# Fitting an antibody to a DUF669 domain-containing protein

How do you grip a surface crowded with carboxylates? This site on a DUF669 domain-containing protein is rich in aspartate and glutamate, with hydrophobic side chains scattered among them. Charged groups are comfortable in water, and a binder must compensate them for any water it displaces.

Target sequence: MSEENYNWNKFDKAVDVDEIKKDIKDAEDNSGDYPEIPDDTYEVSVAQMELKESKKGDPMLSIRYKIESGEYKGSLIFYNGVMQPNSQYVGLQIHNNDEMLRSLGVFEDDEVEFNGFKDYADLIMDIAEEVSDNDEYHYELEQTTNKKNKDFKDLKILKLLD

Starting antibody Fv: VH: EVQLVQSGAEVKKPGSSVKVSCKASGGNFRSYRFSWVRQAPGQGLEWMGVIRAFGGKTNYAQKFQGRVTITADESTSTAYMELSSLRSEDTAVYYCARLRRRYYYLDSWGQGTLVTVSS VL: NFMLTQPHSVSESPGKTVTISCTRSSGSIEDYSVQWYQQRPGSAPTTVIYENKKRPSGVPDRFSGSIDSSSNSASLTISGLKTEDEADYYCQSSDSSVKYLVFGGGTKLTVL

Structure prediction before any mutation:
């Protein structure tokens, strides 16, 4: 699709730009008011899940968990499992992503297997199609602070809920 | 390795119901999907339906919709198939089998249960 | 819905090679995995091929599977036939959008 041929002006004819600017300003002023999600165990669903590239261009398993109950209902918890193909640690990175994928309960443990990144992307997409925005897939998710680096959080699915 | 052991043979009258059990051992029952497949004497395999053990979600073949009920009981690691309004053409060996989700194939089969429907 | 069509019977001598076909009536054979099951008389079926060509542990390598997009079919090939291979063979595939399974009609293999 050519970008230069799309007529964006059609949206301006029906909007109050000054009112929209106020709404943008209000959202920006409130964006820093959301509390950090504390370490705890949460009931979550999968809002989005995909294989994508990190800022540095490495494959990354990206899962957006949505809290479904309690004080932080509606808040998001992000899992970002990078897999660096040229790192000596890529095997551990893939293993950690395998454990997360297994815990989602769509496939049996031995069905979650790395056979190259294209195959892995297909596996992740199949899981995502089943769990995303699906009330049948709610989880007890534990967030803890990494003991080796206090700036990072560790996420673990404890169980698939009813 | 999953093993599936089914209940014994049954003789039923037309119009009645039969409930066949399939006890699973090995592995994590909640993660399993169970299909039921029947085979009339001298005939081929006919898929009846499937259940996901966790949550109890089922899909049934259209031919059996309304007559078949597939259930799973995690506390006993047992899946069940109930077929109602039995007719003589329902005489068959009924198999349970574990469905592998990733490629939709059956990798472990029960020994089969002969159900004979006769007047 | 779709159908899988197999020949009713095939026969071949010990040591020879046999091929059993499985033709899909609608949808592309390439889009859905094909499985093959062996059923000896009086026994439950067992899986000999899954995902078109993979063998479960313990299945000898003389069993092989293939697909042919031009004829929209799958094939089970058994080389070096043994008398113990005499059985009924069923192909199976699925439609992931409905998550149901379809079996072919079955092929009786006679080893003479």
């Amino acid at each position: 699709m050519s970008e230069e041929n799309y007529n964006w002006n059609k949206f301006d004819k029906a909007v109050d730009v000054d009112e929209i600017k106020k709404d943008i300003k209000d959202a920006e002023d409130n964006s820093g008011d959301y509390p950090e999600i504390p370490d705890d165990t949460y009931e979550v669903s999968v809002a989005q899940m995909e294989l994508k590239e990190s800022k540095k261009g490495d494959p990354m398993l990206s899962i957006r968990y949505k809290i479904e109950s309690g004080e932080y209902k509606g808040s998001l918890i992000f899992y970002n499992g990078v897999m660096q193909p040229n790192s000596q640690y890529v095997g551990l990175q893939i293993h950690n992503n395998d454990e997360m994928l297994r815990s989602l309960g769509v496939f049996e443990d031995d069905e979650v297997e790395f056979n190259g990144f294209k195959d892995y992307a297909d596996l992740i997409m199949d899981i995502a199609e089943e769990v995303s925005d699906n009330d049948e897939y709610h989880y007890e998710l534990e967030q803890t602070t990494n003991k080796k680096n206090k700036d990072f959080k560790d996420l673990k699915i404890l169980k698939l809920l009813d | 390795e999953v093993q599936l052991v089914q209940s014994g043979a049954e003789v039923k009258k037309p119009g009645s119901s039969v409930k066949v059990s399939c006890k699973a051992s090995g592995g994590n029952f909640r993660s399993y999907r169970f299909s039921w497949v029947r085979q009339a004497p001298g005939q081929g395999l006919e898929w009846m339906g499937v259940i996901r053990a966790f949550g109890g979600k089922t899909n049934y073949a259209q031919k059996f919709q309304g007559r078949v009920t597939i259930t799973a009981d995690e506390s006993t690691s047992t899946a069940y198939m109930e077929l109602s309004s039995l007719r003589s053409e329902d005489t068959a060996v009924y198999y349970c089998a574990r469905l592998r989700r990733r490629y939709y194939y059956l990798d472990s089969w029960g020994q089969g249960t002969l159900v004979t429907v006769s007047s | 819905n779709f159908m899988l069509t197999q020949p009713h019977s095939v026969s071949e001598s010990p040591g020879k090679t046999v091929t059993i076909s499985c033709t899909r009536s609608s949808g592309s054979i390439e889009d859905y995995s094909v499985q093959w099951y062996q059923q000896r008389p009086g026994s439950a079926p067992t899986t000999v091929i899954y995902e078109n060509k993979k063998r479960p542990s313990g299945v000898p390598d003389r069993f092989s599977g293939s697909i042919d997009s031009s004829s929209n079919s799958a094939s089970l090939t058994i080389s070096g036939l043994k008398t113990e291979d005499e059985a009924d063979y069923y192909c199976q595939s699925s439609d992931s959008s409905v998550k149901y399974l379809v079996f072919g009609g079955g092929t009786k293999l006679t080893v003479l």

Every structure and every effect on binding here comes from a computer model rather than a measurement. HC and LC mark the antibody's heavy and light chains, each numbered sequentially. Each design is made from, and compared with, the best so far: the incumbent.

## The HC loops facing target Glu108

How would you describe the impact of phenylalanine in place of HC Ser31, proline in place of HC Tyr32, lysine in place of HC Arg100 and glutamine in place of HC Arg101? Strongly negative, the model predicts.

In the incumbent, HC Arg100 forms salt bridges with target Glu108, Asp110 and Glu111, while HC Arg101 pairs with target Asp126 and Glu130. HC Tyr32 rests against target Glu108, which HC Ser31 only grazes. The variant cannot be placed reliably on the target. Lost charge or a loop constrained by proline could be responsible, but the mutations cannot be separated.

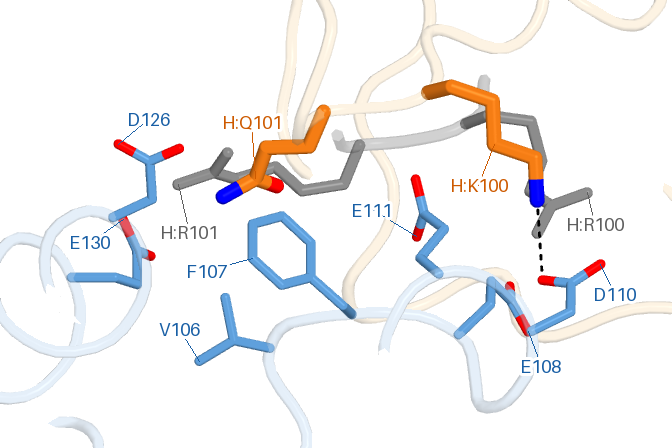
Glutamine in place of HC Arg101 and lysine in place of HC Arg100, with old side chains gray, new ones orange, and target residues including Glu108, Glu111 and Asp126 blue. Only one of the repeated predictions is pictured each time, with dashes for its possible hydrogen bonds; a bond that most other predictions lack is treated as absent in the text.

With arginine in place of HC Lys57 and histidine in place of HC Arg101, would you call the result a stronger or weaker binder? Far weaker, by prediction.

HC Lys57 only brushes target Glu136, and its replacement keeps the charge. Suspicion therefore falls on histidine, which is shorter than arginine and mostly neutral, a poor partner for target Asp126 and Glu130. With no dependable structure for the variant, that remains an inference.

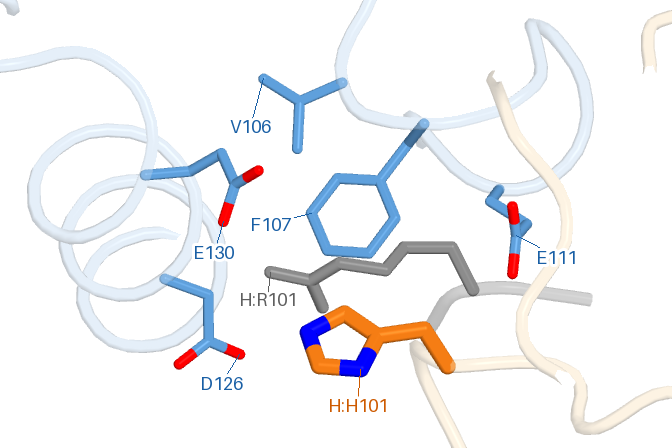
Histidine in place of HC Arg101, with target Phe107, Asp126 and Glu130.

If isoleucine went in place of HC Leu99, would the complex be more or less stable? Much less stable, as computed.

The leucine makes only glancing contact with target Glu108, yet its isomer leaves the model without a convincing complex. The contacts do not explain this. Perhaps the side chain helps shape CDR-H3, where it sits between HC Arg98 and HC Arg100.

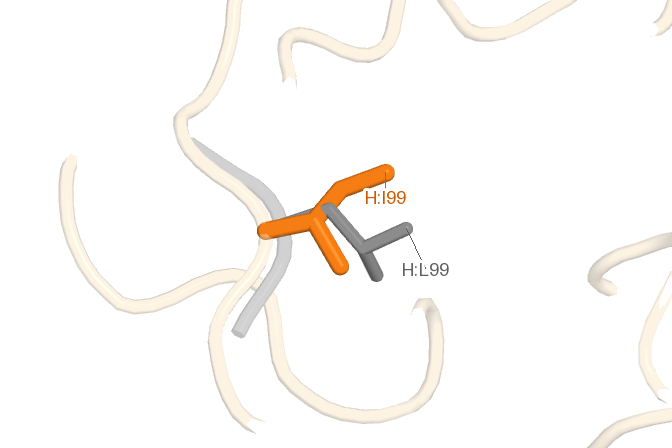
Isoleucine in place of HC Leu99, overlaid on the incumbent's pose, with no target residue near enough to draw.

What impact on binding would you expect from tyrosine in place of HC Arg98 and glutamine in place of HC Leu99? A large negative one is predicted.

HC Arg98 forms a salt bridge with target Glu108, which neutral tyrosine cannot reproduce. No trustworthy binding arrangement emerges. Since changing HC Leu99 alone can be this costly, however, we cannot pin the result on charge.

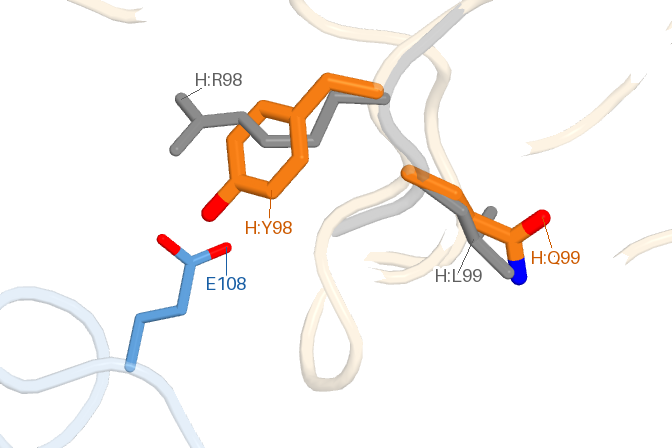
Tyrosine in place of HC Arg98 and glutamine in place of HC Leu99, overlaid on the incumbent's pose beside target Glu108.

## CDR-H1 and the neighboring loops

Would lysine in place of HC Ser31 make a stronger or weaker binder? Stronger, the model predicts, and this design becomes the incumbent.

Where serine hardly reaches target Glu108, lysine lies against it, forms a salt bridge with target Asp109 and donates a hydrogen bond to the backbone of target Arg102. This mutation stands alone, so it earns the credit, probably by combining reach with a complementary charge.

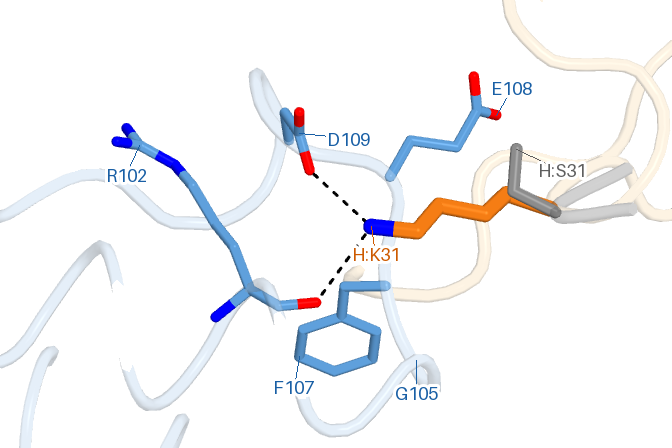
Lysine in place of HC Ser31, with target Arg102, Glu108 and Asp109.

Would the complex be more or less stable with leucine in place of both HC Lys31 and HC Arg52, valine in place of HC Phe54 and asparagine in place of LC Tyr32? Far less stable, according to the model.

HC Leu31 settles against target Gly105, Val106 and Glu108 but gives up lysine's polar bonds. HC Leu52 loses arginine's salt bridges to target Glu130 and Glu136 and its hold on Tyr137, while HC Val54 loses the packing against target Leu160. HC Arg30, Tyr32 and Arg33 also lose contacts, and LC position 32 has no steady partner either way. Added hydrophobic contact seems a poor exchange for all this.

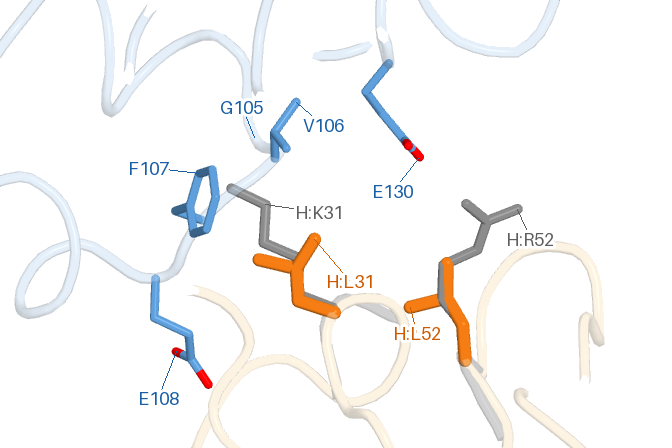
Leucines in place of HC Lys31 and HC Arg52, with the incumbent overlaid on the new pose near target Val106, Glu108 and Glu130.

How would you describe the effect of leucine in place of HC Arg98 and asparagine in place of HC Arg101? Sharply negative, by prediction.

These CDR-H3 arginines engage different regions, the former reaching target Glu108 in a loop and the latter target Asp126 and Glu130 on a helix. Both replacements are shorter and uncharged, which plausibly explains why the model cannot settle on a complex.

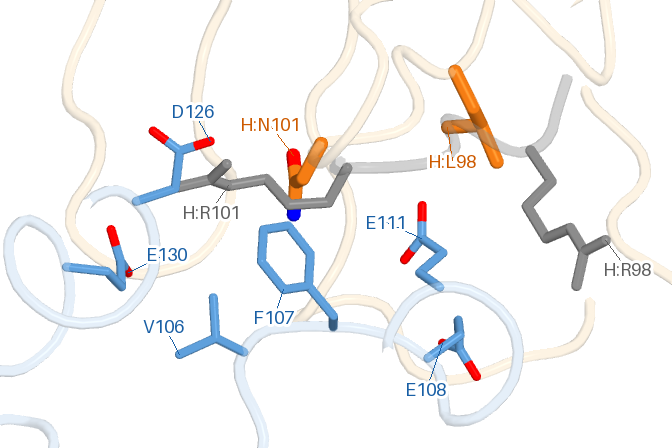
Asparagine in place of HC Arg101 and leucine in place of HC Arg98, with target Glu108, Asp126 and Glu130.

Is the binder stronger or weaker with lysine in place of HC Arg33, asparagine in place of HC Phe54, threonine in place of HC Leu99 and leucine in place of HC Arg101? Much weaker, as modeled.

HC Lys33 keeps its charge but loses arginine's bonds to target Glu130 and the Val106 backbone. HC Leu101 retains packing against target Phe107 and a backbone hydrogen bond to Glu111, but has no salt bridges. HC position 99 has no lasting contact in either design. The antibody shifts, and HC Arg30 and Lys31 lose their salt bridges too. New contacts, including hydrogen bonds from HC Asn54 to target Glu130 and Tyr137, apparently cannot compensate.

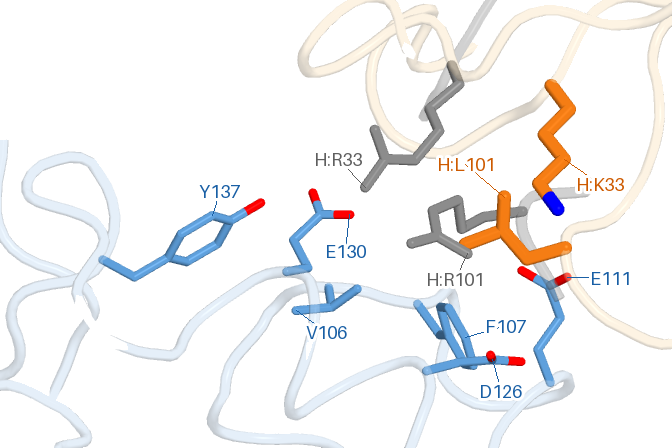
Leucine in place of HC Arg101 and lysine in place of HC Arg33, with target Val106, Phe107 and Glu130.

## CDR-H2, CDR-H3 and the target's C-terminal region

If phenylalanine went in place of HC Gly55 and glycine in place of HC Tyr105, would the complex be more or less stable? More stable, by prediction, and both mutations pass into the new incumbent.

Glycine at HC position 55 offers no side chain, whereas the ring nestles against target Glu136, Tyr137 and Leu160. Nearby, HC Lys57 gains a salt bridge to target Glu136, although HC Arg102 loses a hydrogen bond to the backbone of target Glu111. HC position 105 has no steady target contact before or after, so the ring is the likelier contributor, though it is not tested alone.

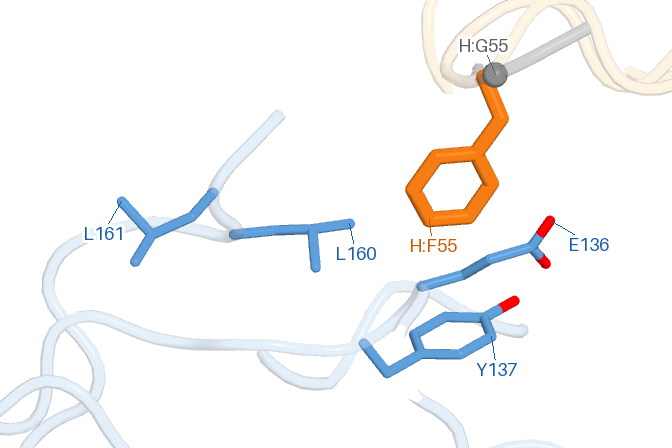
Phenylalanine in place of HC Gly55, with target Glu136, Tyr137, Leu160 and Leu161.

What impact does valine in place of HC Arg102 have on binding? A heavily negative one, the model predicts.

This arginine lies along target Phe107, Glu111 and Leu123 and ends in a salt bridge with target Asp119. With valine, no reliable complex is found. A short hydrophobic side chain presumably supplies neither the reach nor the charge.

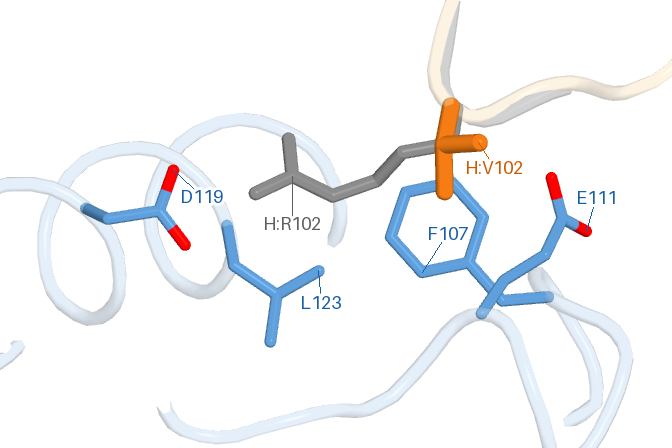
Valine in place of HC Arg102, overlaid on the incumbent's pose with target Phe107, Glu111, Asp119 and Leu123.

Would you expect a stronger or weaker binder from asparagine in place of HC Arg33, valine in place of HC Phe54, arginine in place of HC Phe55 and leucine in place of HC Arg101? Weaker, as computed.

HC Arg55 finds hydrogen bonds to the target backbone at Glu136 and Leu161, but the aromatic packing against target Leu160 is gone. HC positions 33 and 101 both surrender target Glu130, and the latter also loses target Asp126. Lost packing and lost charge pairing may each contribute.

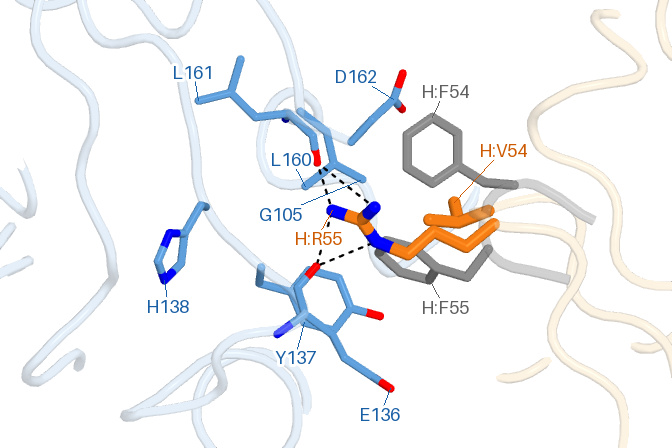
Arginine in place of HC Phe55 and valine in place of HC Phe54, with target Glu136, Leu160, Leu161 and Asp162.

Is the complex more or less stable with arginine in place of HC Tyr32, threonine in place of HC Phe54, serine in place of LC Asp31 and proline in place of LC Tyr100? More stable, the model predicts, and this design takes over as incumbent.

HC Arg32 keeps tyrosine's packing against target Glu108 and adds a salt bridge to it. HC Thr54 only skims target Leu160, while HC Phe55 leaves target Tyr137 and picks up Leu161 and Asp162. Salt bridges from HC Arg30 to target Asp162 and from HC Arg52 to target Glu130 disappear. Neither LC position steadily touches the target. The new charge pair and the ring's new contacts are plausible causes, but no mutation is isolated.

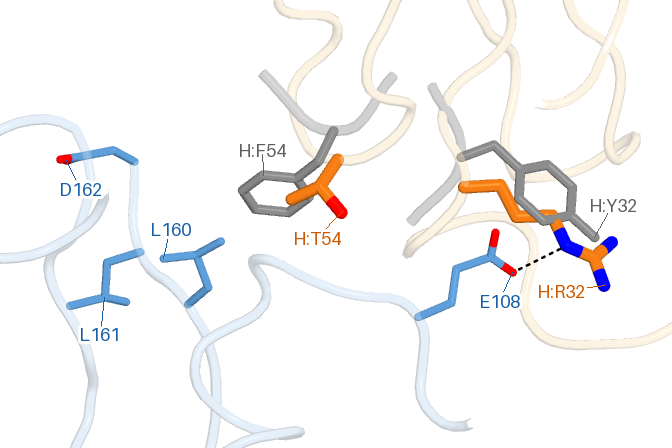
Threonine in place of HC Phe54 and arginine in place of HC Tyr32, with target Glu108, Leu160, Leu161 and Asp162.

How would you rate the impact of asparagine in place of HC Arg52 and arginine in place of HC Phe55? Negative, by prediction.

HC Asn52 loses arginine's hydrogen bond and packing with target Tyr137. HC Arg55 again bonds to the target backbone, but gives up the ring's packing along target Leu160 to Asp162. It also leans on target Glu136, which HC Lys57 releases, while HC Arg30 regains target Asp162. Even on an acidic target, where a positive charge sits appears to matter.

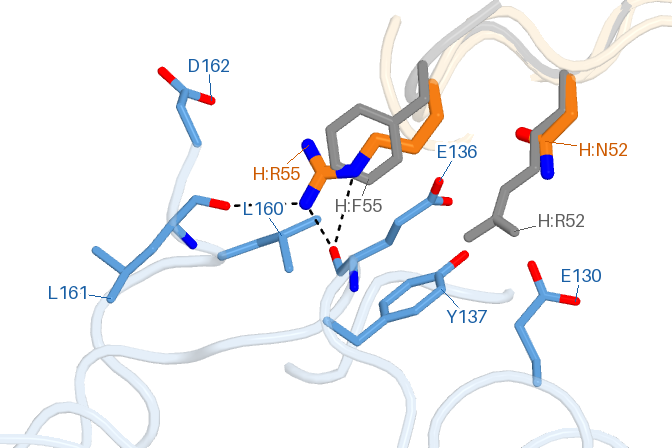
Arginine in place of HC Phe55 and asparagine in place of HC Arg52, with the incumbent overlaid on the new pose near target Glu136, Tyr137 and Leu160.

With alanine in place of HC Phe55 and lysine in place of HC Arg101, would you call the binder stronger or weaker? Weaker, as modeled.

Alanine makes no lasting contact where the ring lay. Lysine preserves most of arginine's contacts, including the salt bridge to target Glu130, but misses target Asp126, perhaps because its compact amine cannot span what a guanidinium group can. Either loss could matter, despite a restored salt bridge from HC Arg30 to target Asp162.

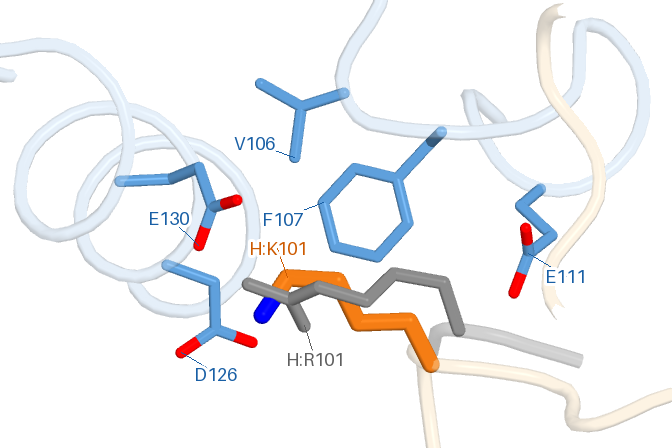
Lysine in place of HC Arg101, with target Phe107, Asp126 and Glu130.

## The whole interface

The best design overall carries HC Lys31, Arg32, Thr54, Phe55 and Gly105, with LC Ser31 and Pro100. Its interface is modeled with confidence, and its predicted binding is far better than the starting antibody's.

Final sequence: VH: EVQLVQSGAEVKKPGSSVKVSCKASGGNFRKRRFSWVRQAPGQGLEWMGVIRATFGKTNYAQKFQGRVTITADESTSTAYMELSSLRSEDTAVYYCARLRRRYYGLDSWGQGTLVTVSS VL: NFMLTQPHSVSESPGKTVTISCTRSSGSIESYSVQWYQQRPGSAPTTVIYENKKRPSGVPDRFSGSIDSSSNSASLTISGLKTEDEADYYCQSSDSSVKPLVFGGGTKLTVL

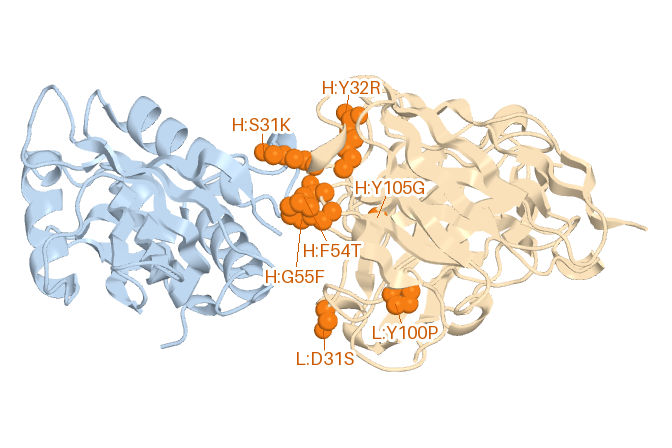
The whole final complex, with the target pale blue, the antibody pale orange and side chains that differ from the start as orange spheres.

So what does this target want? The predictions favor long, positive side chains around target Glu108 to Glu111: lysine at HC position 31 and arginines at HC positions 32, 98 and 100. They also favor arginines at HC positions 33, 101 and 102, facing the target's helical acids Asp119, Asp126 and Glu130. The evidence is cleanest for HC Lys31 and Arg102, each tested alone. In CDR-H2, the favored arrangement has HC Arg52 on target Tyr137, HC Lys57 on target Glu136 and an aromatic ring at HC position 55 against target Leu160 to Asp162. With that ring present, HC position 54 can be smaller.

The predictions argue against shortening or neutralizing the CDR-H3 arginines, assuming lysine can stand in for them, or trading the ring for more charge. They also favor keeping HC Leu99, however little of the target it touches.